Side-chain swaps in a minibinder against a bacterial ATP-binding protein

The target is an ATP-binding protein from Pseudomonadota, or possibly one domain of it: MGFQQALDRASSLLRTHPRIVFMMCGIAGSGKTTFAQALEGMGCRRLSIDEEIWRTYGRFGVDYPEDEYPILQASAEKILREQLVEMLQTGTKAVIDFSFWKSQTRADYRELVHRNGHHCQIVFLKVPENVLRKRLVNRASRRDANAAFPMGVS

The starting design is a 93-residue minibinder: MTKEERQKAIEKAQDMYLKESLKIADGLDEEGGDKPGTLAVDNDNPNDSKDDAFELLRSFKLFVMKMKREHPEDAENYDAALEYIDREMEALN

Here is the predicted structure of the unmutated complex.
């Protein structure tokens, strides 16, 4: 389904499920943050590994060595998992933007959520390969190529 | 390294990253299509904000750093890709 249609469906799920967790899945740049922020605006508590790293450790490649990022991701997930458990015990609606690319990790969190009486809704954002490739290529030159269209316009 | 060799190294790194990323996405799609409680969302035109662009480039950089660590025999090629990624990240400022 389209992005807006999925937001409308998520809004409906929030109305019909008083205890619900959304799990954001998709590759980097797929729109996970935008979707999760929309859910936060609808009343979900939003937990994000990348934001926890920024809040706790600072800016990538400025405040810590870039090669430590995977270690910081693990540390942030541990902190946020404890917060999630507290939210599940209090019936708080949540959206989590964790590293869900491994099927075992998704299964573990789905079980955790279900065990605590919450509905678990995965949101899988799909982006075509050709779109992702274009976004990886020549960003530095896009300013000249987009002279008539500001960056950030599709 | 020639300009042509550098460009080929960059493109190979991009292809490797996309292949690995799409393999993970294919696993998610297969899992999601068979199970209740998954919203499969077609985002054919994702937001291209500076934050989203940085997130993509960070993910790509971490992938190449891992490949260089695991395959030091190819370090020159991965260094070319890392230099490219650094220029792209700087251009977002």
């Amino acid at each position: 389904m389209g992005f807006q249609q999925a937001l409308d469906r998520a809004s409906s799920l929030l109305r019909t499920h008083p205890r619900i967790v959304f799990m954001m899945c998709g590759i980097a740049g797929s729109g996970k943050t935008t979707f999760a922020q929309a859910l936060e605006g609808m009343g979900c508590r939003r937990l994000s590994i990348d934001e926890e790293i920024w809040r706790t450790y600072g800016r990538f490649g400025v405040d810590y060595p870039e090669d430590e990022y995977p270690i910081l991701q693990a540390s942030a997930e541990k902190i946020l998992r404890e917060q999630l458990v507290e939210m599940l015990q209090t019936g708080t609606k949540a959206v989590i933007d964790f590293s869900f690319w491994k099927s075992q990790t998704r299964a573990d969190y789905r079980e955790l959520v279900h065990r605590n009486g919450h509905h678990c809704q995965i949101v899988f954002l799909k982006v075509p390969e050709n779109v992702l490739r274009k976004r990886l290529v020549n960003r530095a030159s896009r300013r000249d190529a987009n002279a008539a269209f500001p960056m950030g316009v599709s | 390294m020639t300009k042509e060799e550098r460009q080929k190294a960059i493109e190979k790194a991009q292809d490797m990253y996309l292949k690995e990323s799409l393999k993970i996405a294919d696993g998610l799609d297969e899992e999601g299509g068979d199970k209740p409680g998954t919203l499969a969302v077609d985002n054919d035109n994702p937001n291209d904000s500076k934050d989203d662009a940085f997130e993509l480039l960070r993910s790509f950089k971490l992938f190449v750093m891992k490949m260089k660590r695991e395959h030091p025999e190819d370090a020159e090629n991965y260094d070319a890709a890392l230099e490219y990624i650094d220029r792209e990240m700087e251009a977002l400022n």

The site spans several surfaces of the target. Binder helix 1 lies across target I27, W101, F124 and the helix carrying L132, R133 and L136. A short binder strand pairs with the target backbone from I122 to K126, and the next loop passes target R135. Binder helix 2 reaches target D50, F60, E66 and Y69, while helix 3 meets target R139.

All structures here are modelled, so every effect on binding is a prediction rather than a measurement. Each design is compared with the working design, the best so far, which is initially the starting sequence.

1. L22M, in helix 1, makes the modelled interaction stronger. Leucine and methionine both rest against target E129, but nearby contacts shift: binder I24 replaces S21 against target I27, and binder L28 trades target R106 for G26 and W101. The flexible, unbranched methionine may let the helix settle more comfortably. M22 enters the working design.

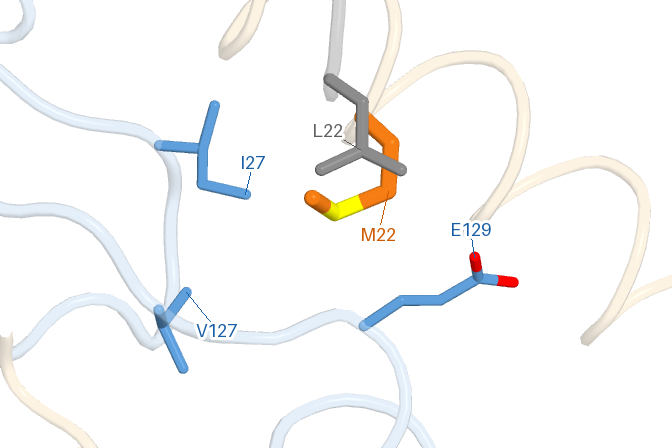
L22M beside target I27, V127 and E129, with the old side chain gray, the new one orange and target residues blue. Only one of the repeated predictions is pictured each time, with dashes for its possible hydrogen bonds; the text follows the consensus of the predictions, so the two can differ.

2. With L28Y in helix 1 and R58W in helix 2, the modelled interaction gets weaker. Y28 adds contacts with target F100, R106 and F124 and a hydrogen bond to the W101 backbone. W58 stays against target F60 and Y69 but lacks arginine's salt bridge to D50 and hydrogen bond to Y69. One of the bulky rings may fit poorly, though this pair cannot show which. Neither swap is kept.

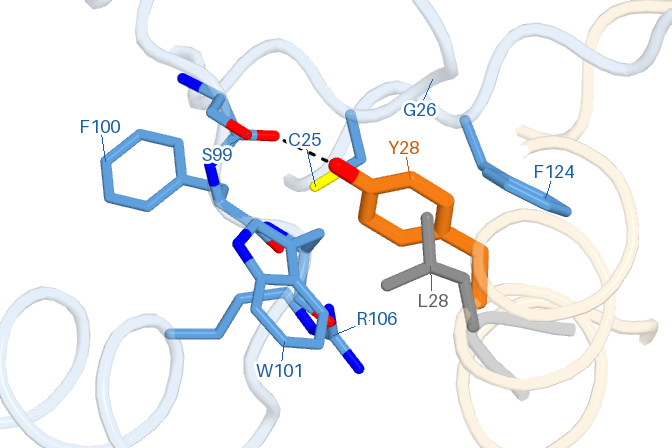
L28Y among target C25, F100, W101, R106 and F124.

3. S21I in helix 1 and D42S in the strand leave the modelled interaction about the same. Serine 21 only grazes the target, whereas isoleucine lies against its I27 and W101. S42 keeps the backbone hydrogen bond to target M1 but loses the salt bridge to K126. These effects may cancel, or both may be small. The working design stands.

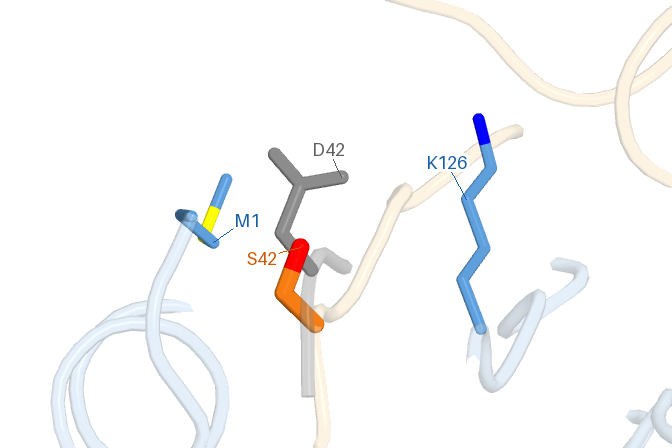
D42S with target M1 and K126.

4. Pairing G37W, in the loop before the strand, with R58F has little effect on the modelled interaction. W37 retains its backbone bonds to target Q121 and I122 and leans on R110. F58 covers target F60 and Y69 without arginine's polar bonds, so losing those bonds may not by itself explain design 2. The pair is set aside.

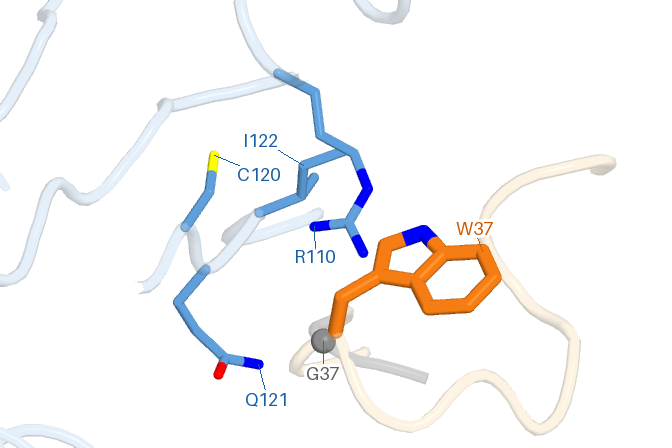
G37W near target R110, Q121 and I122.

5. L28Y returns alongside D29E, and the modelled interaction holds level. Tyrosine makes the same contacts as in design 2, while the longer E29 preserves the salt bridge to target K126 and reaches F124. This points toward R58W as the earlier liability, although E29 could be masking a cost of tyrosine. The working design keeps L28 and D29.

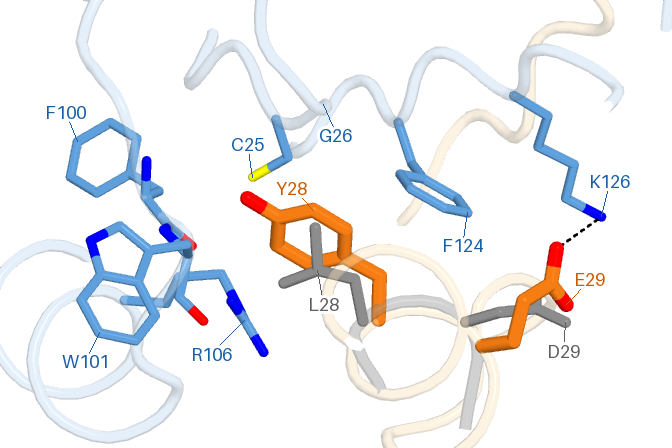
L28Y and D29E with target C25, W101, F124 and K126.

6. A25Q in helix 1 and D48I in the loop after the strand strengthen the modelled interaction. Alanine touches only target I27, while glutamine also reaches K126 and hydrogen-bonds to the V127 backbone. I48 exchanges salt bridges with target R135, R139 and R142 for packing against G29 and R135. Binder D52 also gains hydrogen bonds to the backbone of target T33 and T34. Either glutamine's reach or a reseated loop could be responsible, and both swaps are carried forward.

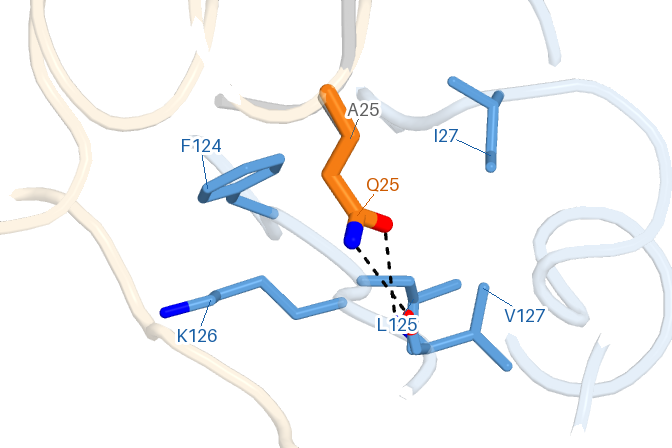
A25Q beside target I27, K126 and V127.

7. After M65K in helix 2 and E88Q in helix 3, the modelled interaction is essentially unchanged. Lysine forms salt bridges with target E66 and D67, where methionine simply packs. Position 88 moves from target R139 and A140 to N138. Charge pairs near a surface compete with water, which may be why the new ones bring no net gain. Neither swap is adopted.

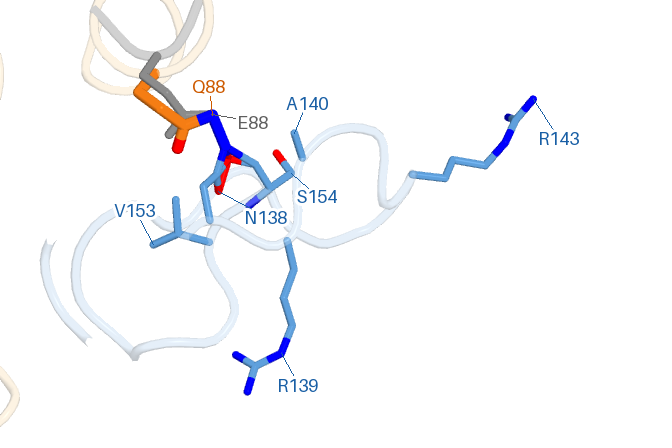
E88Q near target N138, R139, A140 and R143.

8. G37D and D42H give a modelled interaction much like that of the working design. D37 gains a salt bridge to target R110, but binder K35 now sits near that same positive charge. H42 keeps the backbone bond to target M1. Both positions bond through the main chain, which probably explains their tolerance of different side chains. Both swaps are dropped.

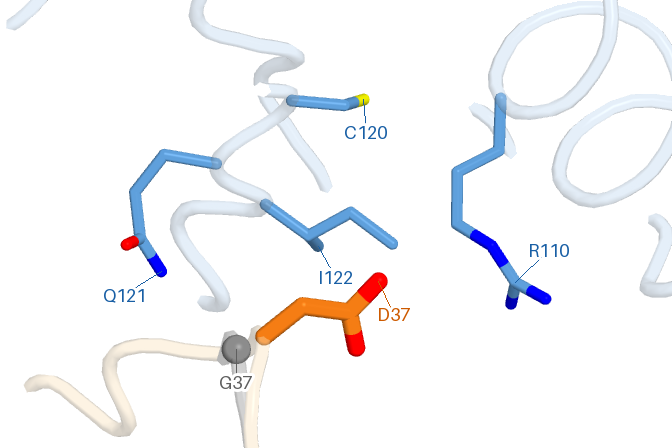
G37D with target R110, Q121 and I122.

9. P46V, in the loop after the strand, makes no clear difference to the modelled interaction. Proline only brushes target V131 and R135, and valine rests on K134 instead, while binder I48 loses contact with target G29. This position appears peripheral, and P46 stays.

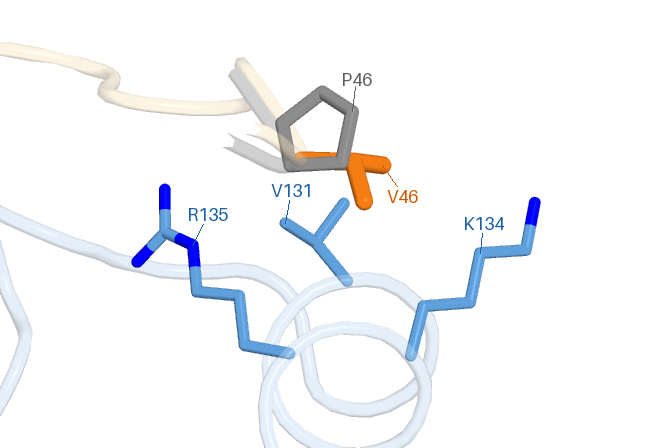
P46V beside target V131, K134 and R135.

10. With V41A in the strand and F60L in binder helix 2, the modelled interaction remains comparable. Alanine gives up valine's packing against target F3, A6 and L125 and touches M1, but the backbone bonds to F124 and K126 persist. L60 hardly reaches target L136, which the phenylalanine contacts. Strand pairing may hold the binder in place despite the smaller side chains. The working design is unaltered.

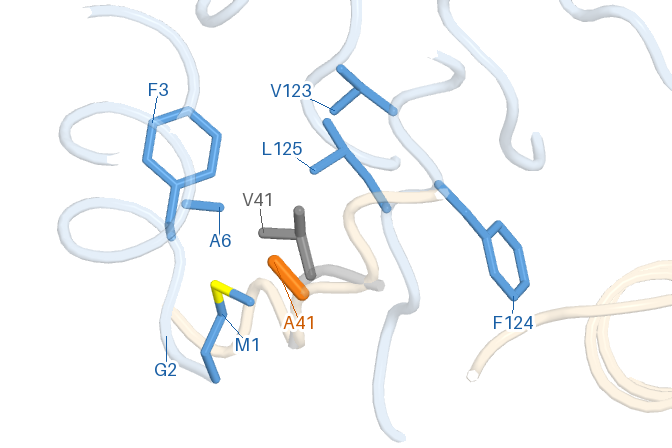
V41A among target M1, F3, A6, F124 and L125.

11. D42V with E88Q neither strengthens nor weakens the modelled interaction appreciably. V42 keeps the backbone bond to target M1 and adds contact with P128. Q88 still hydrogen-bonds to the target A140 backbone, packing there instead of on R139. Neither position seems to need its negative charge, but the swaps are not retained.

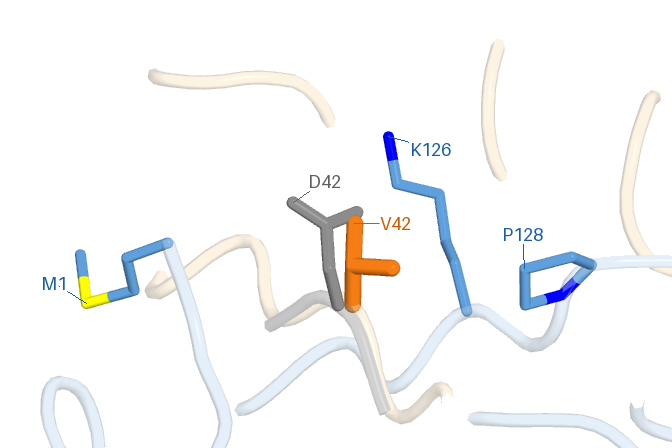
D42V with target M1, K126 and P128.

12. D15S and Q25I, both in helix 1, weaken the modelled interaction. Serine loses aspartate's salt bridge to target R133 and finds no lasting partner. Isoleucine keeps only target I27, giving up K126 and the hydrogen bond to V127, and binder D29 loses its salt bridge to target K126. The missing polar links are a plausible cause, though the cost cannot be assigned to either swap. D15 and Q25 remain.

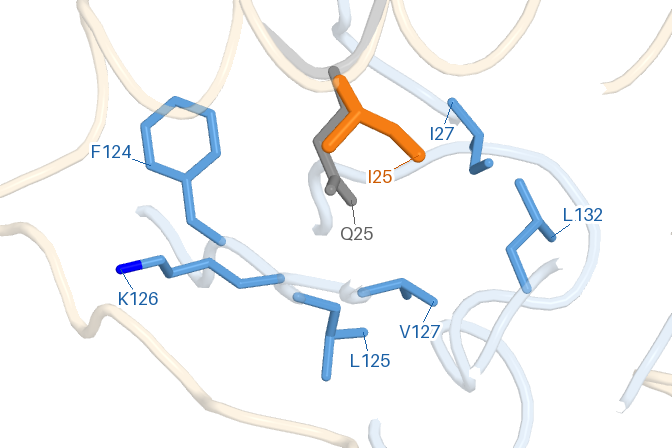
Q25I beside target I27, K126, V127 and L132.

13. G32I in helix 1 and L92F in helix 3 yield a stronger modelled interaction. Glycine has no stable contact, whereas isoleucine lays its hydrophobic side chain against target F124. Leucine 92 only skims target R139 and R143, and phenylalanine makes no persistent contact. The new packing at F124 is the likelier explanation, but neither swap is tested alone. Both join the working design.

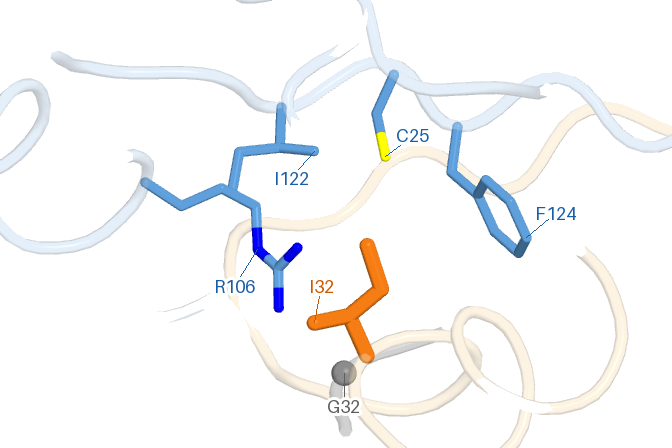
G32I near target C25, R106, I122 and F124.

14. L62H in helix 2, together with F92D, leaves the modelled interaction roughly where it is. Histidine keeps leucine's contacts with target F60 and Y69 and hydrogen-bonds to the E66 backbone, while D92 forms a salt bridge with target R142. Binder M65 loses its packing against target E66 and D67, perhaps offsetting these additions. The pair is not carried forward.

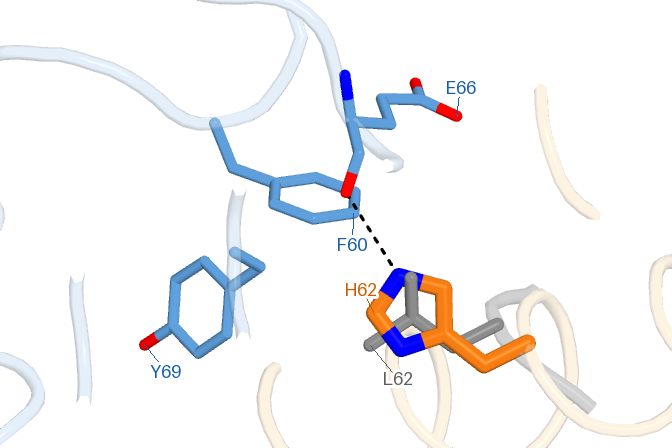
L62H with target F60, E66 and Y69.

15. E88Y and M89V, neighbours in helix 3, produce no real change in the modelled interaction. Tyrosine replaces the salt bridge to target R139 with hydrogen bonds to the R139 and A140 backbone, and extends its packing to A140 and R143. The shorter V89 largely loses methionine's contact with target F60. Gain and loss may balance, and the working design keeps E88 and M89.

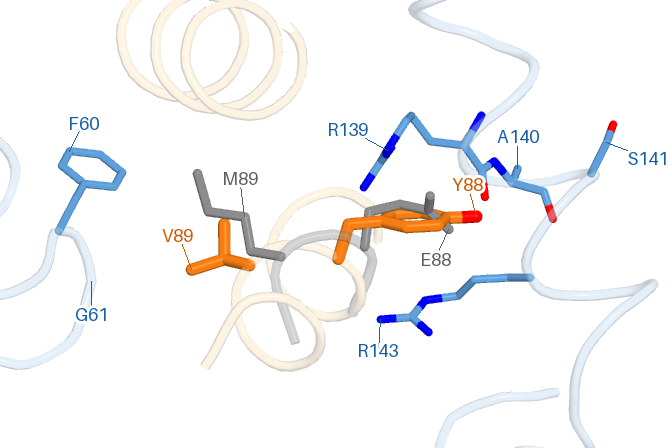
E88Y and M89V near target F60, R139, A140 and R143.

The best of the series is design 13, which carries L22M, A25Q, G32I, D48I and L92F and has a far stronger modelled interaction than the start: MTKEERQKAIEKAQDMYLKESMKIQDGLDEEIGDKPGTLAVDNDNPNISKDDAFELLRSFKLFVMKMKREHPEDAENYDAALEYIDREMEAFN

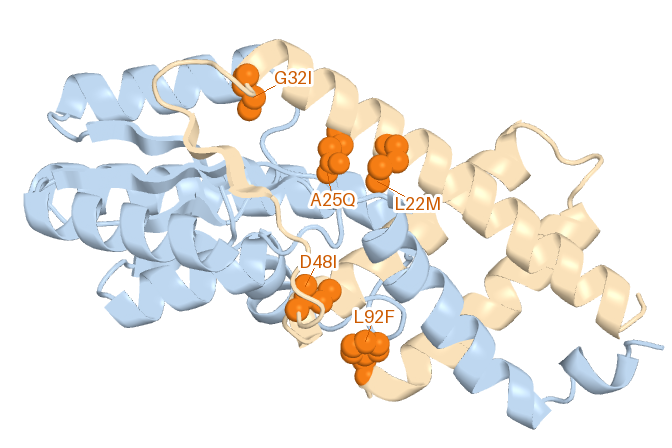
The whole final complex, with the target pale blue, the binder pale orange and side chains that differ from the start as orange spheres.

The predictions favor a binder whose first helix offers a long hydrophobic face: L18 against target L132 and L136, M22 against E129, I24 and L28 against W101, and I32 against F124. Polar side chains accompany that face, with binder Q25 reaching the target V127 backbone and binder D15, D29 and E31 pairing with target R133, K126 and R106, respectively.

Along the strand, the models favor intact backbone pairing through binder positions 39 and 41. Beyond it, the preferred design places hydrophobic I48 against target R135 and acidic D52 against the target backbone from K32 to T34. Binder F54, R58 and L62 supply large side chains that cover the patch formed by target F60 and Y69.

Binder positions 37, 42, 46 and 88 accept the alternatives tried with no predicted gain, so an added contact or salt bridge is not sufficient reason to keep a swap. The combinations to avoid, on these predictions, are D15S with Q25I, which strips polar links from helix 1, and L28Y with R58W, which puts bulky rings at positions already in contact with the target.